Student: How does a binder suit a site where exposed hydrophobic side chains lie among acidic and basic ones? The target is RNA polymerase II subunit A C-terminal domain phosphatase SSU72 like protein 2, and the design is an 83-residue minibinder.

Target: MLSSTLRVAVVCVSNVNRSMEAHSILRKKGLSVRSFGTESHVRLPGPRPNRPVVYDFATTYKEMYNDLLRKDRECYTRNGILHILGRNERIKPGPERFQECTDFFDVIFTCEESVYDTVVEDLCSREQQTFQPVHVINMEIQDTLEDATLGAFLICEICQCLQQSDDMEDNLEELLLQMEEKAGKSFLHTVCFY

Starting binder: QDLPNDQLLRIVPRMAEMLKHYYGEEKFKTPAAQAKFMIKFFYDIDGKDVSEVDKIDFENMSDDELLQLVAKYLQELKDSDNQ

This is the structural model for those sequences.
């Protein structure tokens, strides 16, 4: 690990595409990273646009892969979901829910405002024990292969800057303002406490 | 497990625009310079020696060949299991 201390969480809705793309890239850079979803079930595109395929979070990526391969190999090869699931199982066995995790993080990235709100609400509902700060940062990332890839690189850039910072608490707001300008995106940011 | 090539080809131009915003337009003046910078960027993430990219003769490639090459290295990055 190039940095021994920054603990990162990346959170999306289903813990399949956006958070796992970021997880993959951050892991390659040697960061301490975990990834999560916030919804009650995993939802993936189905053969019809308005009929998603649904799994509970107990379903492994390998089980999802095999199920979709059997249902329509050509469709799920072409839309990239089999690639995503195969990549994911090399990282961890299956999706995890943020609300069920008790680990402490220094920074949490969310992929859309609804996930941001859910994460903040969950953190605020917990009994505070250590009063250690955690920064929750939202970036709007569309749930496409393309945007998930671009979002993962942006998160990686932010994390590398934070690793190099002597005092994250003092520098984070300026860093986020600079990154907003470069990315052409508006971020949300708040501090929660463990 | 490989992404369809048409998806990679859609990602590459958007990634080039993102990287241009972060690192400046100078590195993206020609298709060859752009391809070289992007492949070095992928090598850096993958923990590979970026100087190996200098061995590739980008200037003798067509725009389509350069696009396909960047897409190839993006796929390799996505498939990489380096530690």
């Amino acid at each position: 690990m190039l940095s021994s201390t920054l603990r990162v969480a990346v959170v999306c809705v289903s813990n399949v595409n956006r958070s796992m793309e970021a997880h993959s890239i951050l892991r390659k850079k040697g960061l301490s990273v975990r990834s999560f979803g916030t919804e009650s079930h995993v939802r993936l595109p189905g053969p019809r646009p308005n009929r998603p395929v649904v799994y509970d979070f107990a379903t492994t990526y390998k089980e999802m892969y095999n199920d979709l391969l059997r249902k329509d190999r050509e469709c799920y090869t072409r839309n990239g979901i089999l690639h995503i699931l195969g990549r994911n199982e090399r990282i961890k066995p299956g999706p995890e829910r943020f609300q069920e995790c008790t680990d402490f993080f220094d920074v949490i990235f969310t992929c859309e405002e609804s996930v941001y709100d859910t994460v903040v609400e969950d953190l605020c509902s917990r009994e505070q024990q250590t009063f250690q700060p955690v920064h929750v940062i939202n970036m709007e990332i569309q749930d496409t292969l393309e945007d998930a890839t671009l979002g993962a690189f942006l998160i990686c850039e932010i994390c590398q800057c934070l690793q190099q910072s002597d005092d994250m608490e003092d520098n984070l707001e300026e860093l986020l303002l600079q990154m907003e300008e470069k990315a052409g995106k508006s971020f949300l940011h708040t501090v929660c406490f463990y | 497990q490989d992404l369809p090539n048409d998806q990679l080809l859609r990602i590459v131009p958007r990634m080039a625009e993102m990287l241009k915003h972060y690192y400046g337009e100078e590195k993206f003046k020609t298709p060859a310079a752009q391809a070289k910078f992007m492949i070095k960027f992928f090598y850096d993430i993958d923990g590979k020696d970026v100087s190996e990219v200098d061995k590739i003769d980008f200037e003798n490639m067509s725009d389509d060949e350069l696009l396909q090459l960047v897409a190839k290295y993006l796929q390799e990055l996505k498939d990489s299991d380096n530690q």

Tutor: It has to cover the greasy surface while leaving nearby charges with water or a partner. All structures and outcomes here come from computation, not from experimental measurement.

Student: What does I11→R, in the binder's first helix, do?

Tutor: Predicted affinity is far lower. Isoleucine rests against target E146 and T149, whereas arginine cannot be placed reliably. A long, charged side chain may fit poorly here despite the nearby acid.

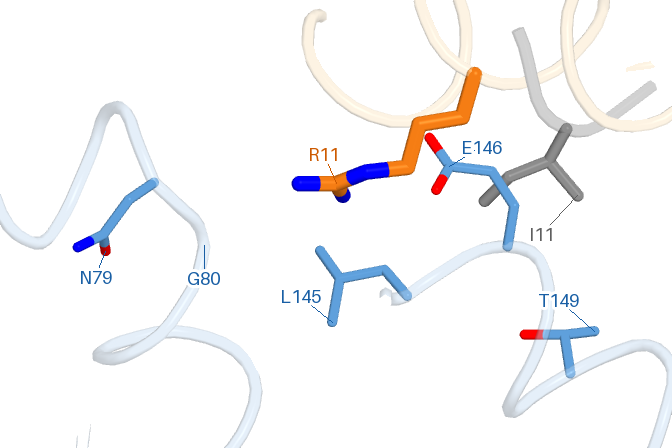
I11→R near target L145, E146 and T149, with the old side chain gray, the new one orange and target residues blue. Only one of the repeated predictions is pictured each time, with dashes for its possible hydrogen bonds; the description keeps to bonds found in a majority of the models.

Student: And I11→V?

Tutor: Predicted affinity is about the same as at the start. Valine keeps target E146 and trades T149 for L150, so a smaller hydrophobic residue seems adequate.

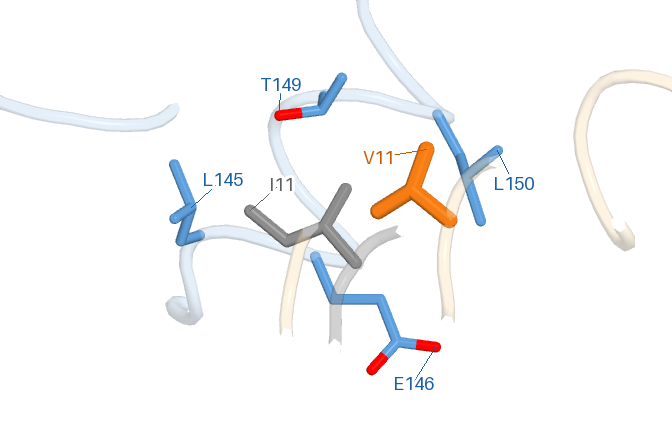
I11→V beside target E146, T149 and L150.

Student: What about I11→M?

Tutor: This also leaves predicted affinity essentially level. Methionine lies against target L145 and E146. The position appears to accept several nonpolar shapes, and I11 stays.

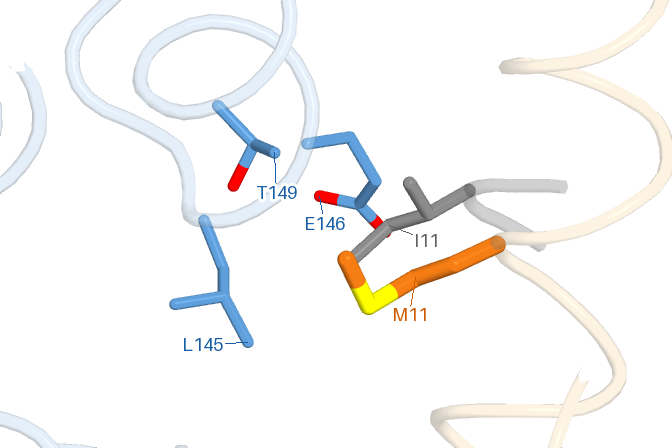
I11→M with target L145, E146 and T149.

Student: How does N82→K, in the binder's tail, fare?

Tutor: There is little change in predicted affinity. Asparagine only grazes target K28, and lysine only grazes R27 and K28, probably too loosely for its charge to matter.

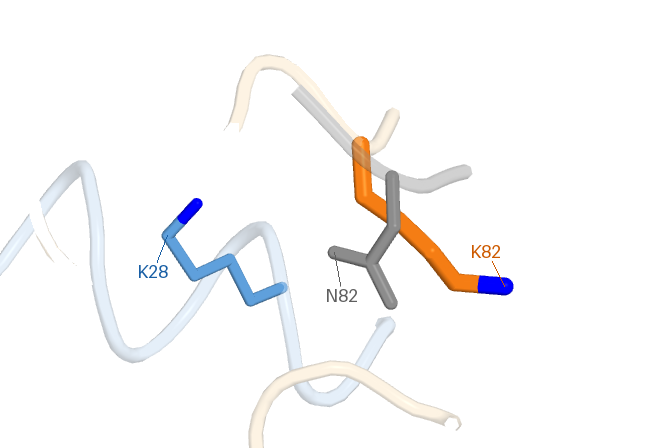
N82→K near target K28.

Student: And D2→A, in the loop at the other end?

Tutor: Predicted affinity holds steady. Either residue merely brushes target H83, suggesting that the acid contributes little. The starting binder remains the best design so far.

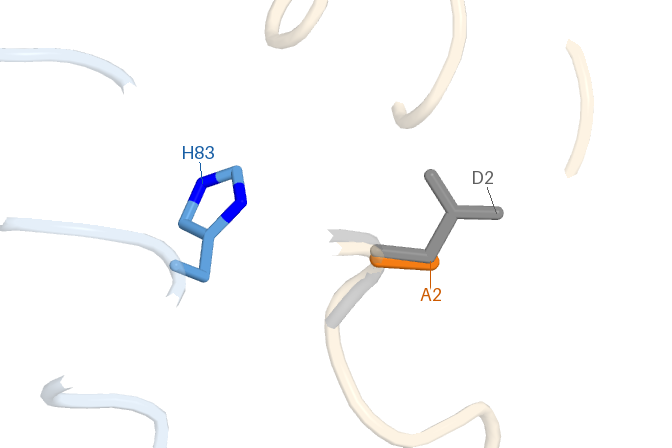
D2→A beside target H83.

Student: What happens with Y22→I in the first helix and I45→W in the third?

Tutor: Together they leave predicted affinity about where it was. Binder Y22 lies against target L154, E157 and K182, contacts that isoleucine mostly gives up. Tryptophan keeps target K29 and F153, loses K28 and reaches I25 and C156, while binder D46 loses its salt bridge to target K28. Gains and losses may cancel, but this round cannot separate them. Neither swap is kept.

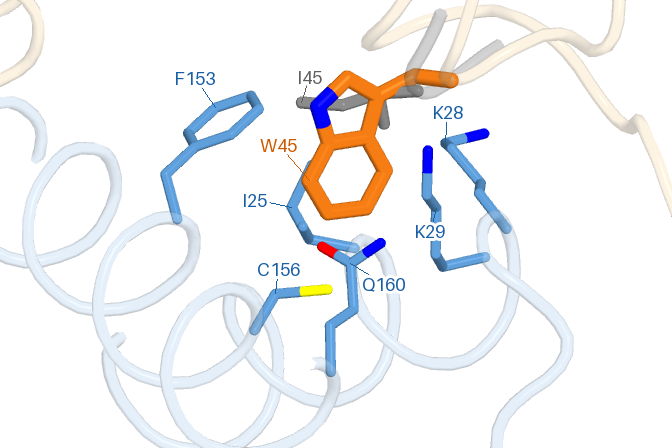
I45→W among target I25, K28, K29, F153 and C156.

Student: What does Y22→E do alone?

Tutor: Predicted affinity hardly moves. Glutamate still touches target E157, putting like charges close together, and gives up L154 and K182. The contacts do not explain why this costs so little.

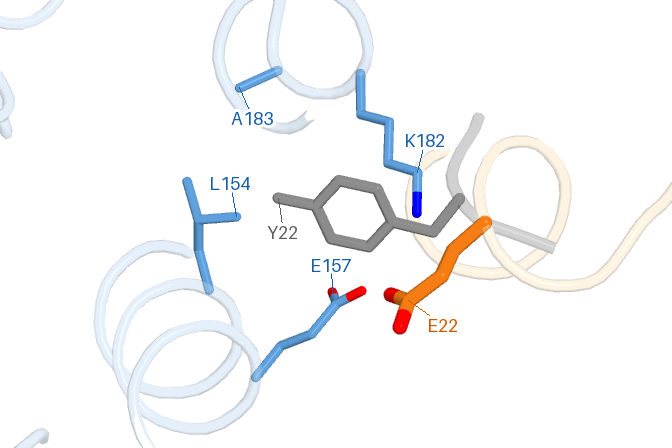
Y22→E near target L154, E157 and K182.

Student: How about M15→L, in the first helix?

Tutor: Predicted affinity is higher, making this the best design so far. Both residues sit against target L150 and F153, so new partners do not account for it. Leucine is branched and less flexible, and may lose less freedom on settling into this hydrophobic patch.

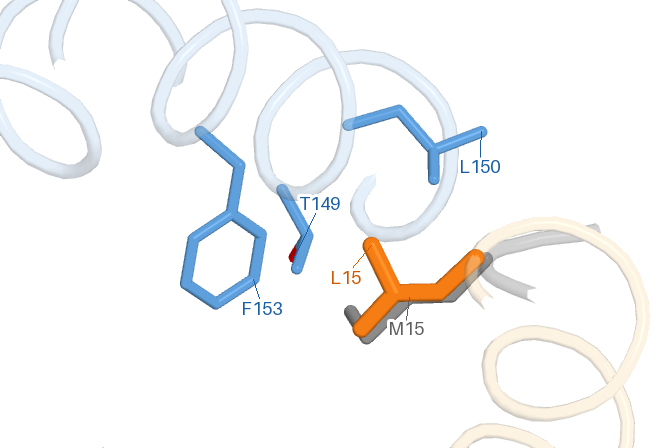
M15→L with target T149, L150 and F153.

Student: With L15 carried forward, what comes of Y23→A in the first helix plus L77→Y in the fifth?

Tutor: The pair gives lower predicted affinity and is dropped. Alanine loses the hydrogen bond from binder Y23 to target E157. Binder L77 touches target F153 and K28, with a backbone hydrogen bond to the latter; tyrosine instead meets I25 and hydrogen-bonds to E21. Either swap, or both, could be responsible.

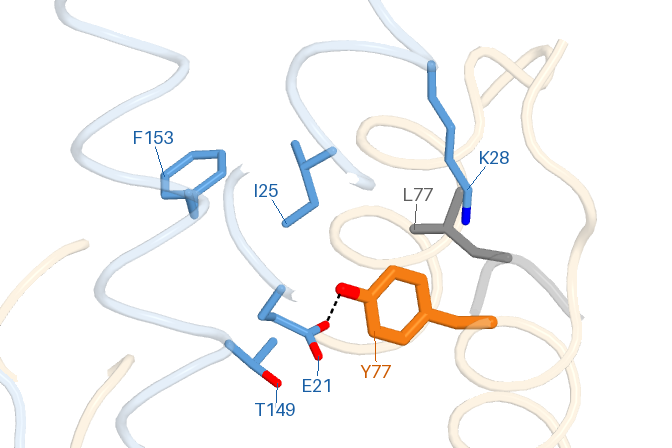
L77→Y among target E21, I25, K28 and F153.

Student: And F42→W, in the third helix?

Tutor: Predicted affinity is much lower. Phenylalanine just skims target F153 and tryptophan presses against it, so the local contact does not explain the drop. Elsewhere, binder Q7 and R10 lose target L145 and E146, respectively, though other contacts form. Perhaps the larger ring disturbs the binder's own packing. F42 stays.

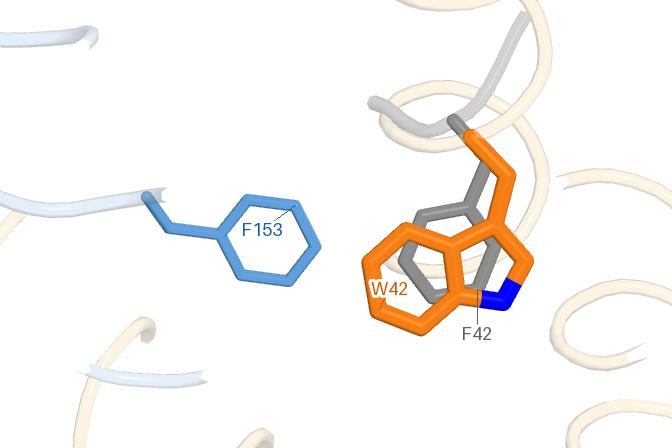
F42→W beside target F153.

Student: What does Y22→Q give?

Tutor: Predicted affinity is similar to that of the best design so far. Tyrosine here lies against target L154, E157, M179 and K182, while glutamine scarcely reaches the last three. The ring seems dispensable, but the swap is not kept.

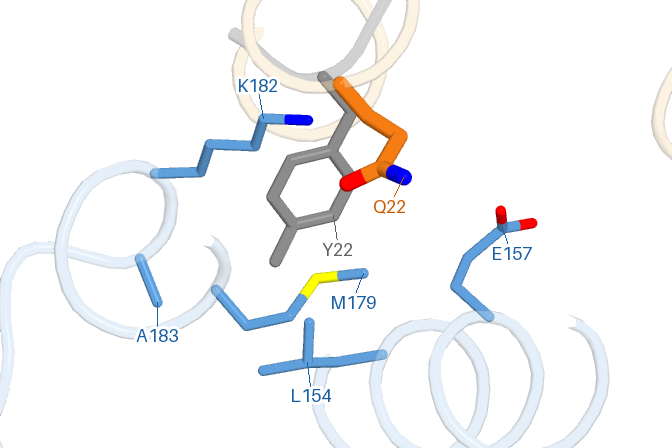
Y22→Q near target L154, E157, M179 and K182.

Student: How does K78→H, in the fifth helix, turn out?

Tutor: It lowers predicted affinity. Lysine forms a salt bridge with target E21 and both touches and hydrogen-bonds to T149. Histidine makes only a hydrogen bond to E21. Being shorter and usually uncharged, it probably cannot replace the charge pair or serve both partners at once. Binder K78 is retained.

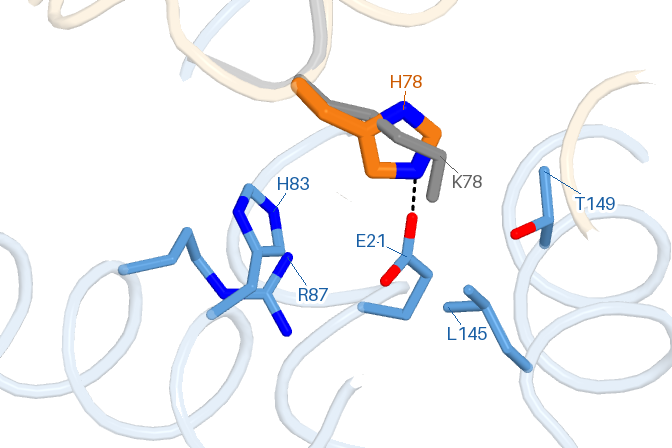
K78→H near target E21, H83 and T149.

Student: What about Q1→D, at the binder's tip?

Tutor: It makes no real difference to predicted affinity. Aspartate preserves the hydrogen bond to target Y65 and the backbone hydrogen bond to H83, which may be why either residue serves. Q1 remains.

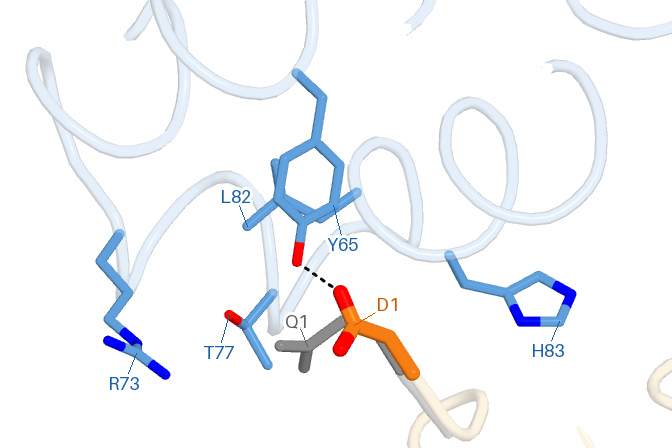
Q1→D with target Y65, L82 and H83.

Student: And F41→Y, in the third helix?

Tutor: This round brings higher predicted affinity, and the variant becomes the best design so far. Phenylalanine rests on target F153. Tyrosine keeps that contact and also reaches target E157, forming a hydrogen bond. A few contacts shift elsewhere, but the likely benefit is that the ring still covers hydrophobic surface while its hydroxyl gives the neighboring acid a partner.

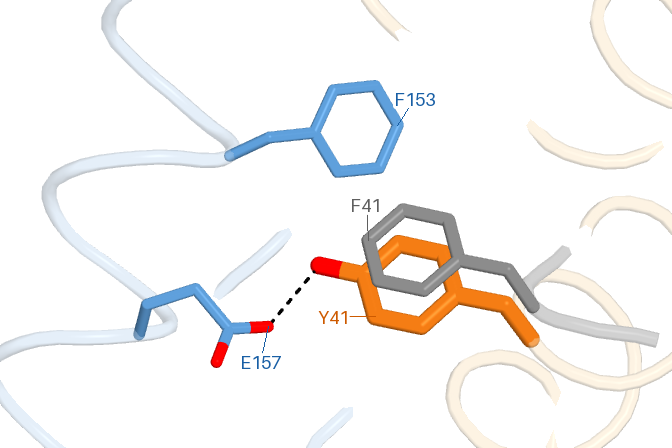
F41→Y beside target F153 and E157.

Student: With L15 and Y41 in the binder, what does I45→G do?

Tutor: Predicted affinity is sharply lower, so I45 stays. Isoleucine lies against target F153, whereas glycine has no side chain to do so and only brushes K28 and K29. Binder D44 also loses its salt bridge to target K29. The lost contacts probably matter, and glycine may loosen the helix as well.

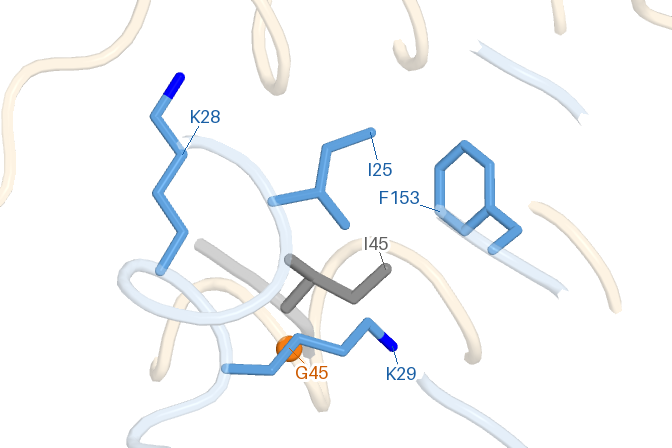
I45→G among target I25, K28, K29 and F153.

Student: What comes of Y22→L together with D79→N in the fifth helix?

Tutor: Predicted affinity is higher, and both swaps are kept. Leucine holds on to target E157 and K182 but gives up tyrosine's contacts with L154 and M179. At binder position 79, either residue only grazes target H83 and R90. Farther away, binder P4 and I45 regain contact with target R78 and K28, respectively, and binder Q7 hydrogen-bonds to the backbone of target R78. The contacts at the swapped positions do not explain the gain, and neither swap can be credited alone.

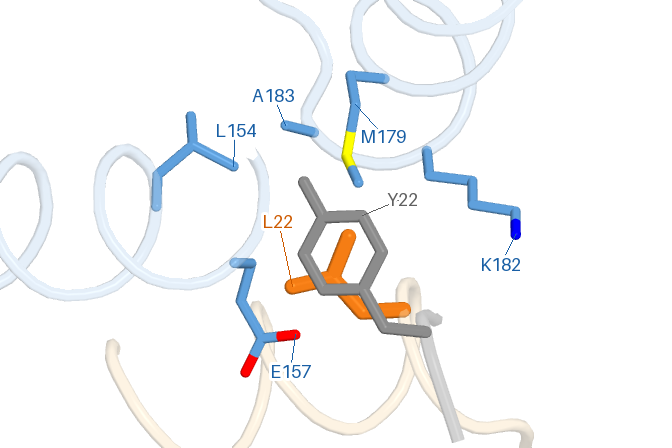
Y22→L near target L154, E157, M179 and K182.

Student: Which design comes out best overall?

Tutor: The one carrying M15→L, F41→Y, Y22→L and D79→N. Its predicted affinity is far higher than at the start, and its interface is modelled with confidence.

Final binder: QDLPNDQLLRIVPRLAEMLKHLYGEEKFKTPAAQAKFMIKYFYDIDGKDVSEVDKIDFENMSDDELLQLVAKYLQELKNSDNQ

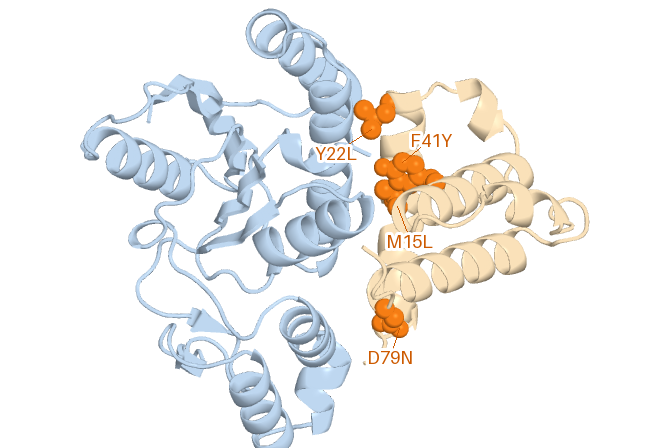
The whole final complex, with the target pale blue, the binder pale orange and the side chains that differ from the start as orange spheres.

Student: So what does this target want from a binder?

Tutor: The predictions favor hydrophobic cover around target F153, supplied by binder L15, M18, Y41, F42, I45, L74 and L77. Leucine does better than methionine at 15, and tyrosine, which can also hydrogen-bond to target E157, does better than phenylalanine at 41. Position 45 seems to need a substantial nonpolar side chain, while 11 accepts isoleucine, valine or methionine.

Around that patch, they favor lysine at binder position 78, pairing with target E21 and T149. The modelled interface also pairs binder R14 with target E146 and D147, binder D44 with target K29, and binder Y23 with target E157, though no swap tests these alone. Binder positions 1, 2, 22 and 82 tolerate the changes tried. The swaps to avoid are arginine at 11, tryptophan at 42, glycine at 45, histidine at 78, and alanine at 23 combined with tyrosine at 77.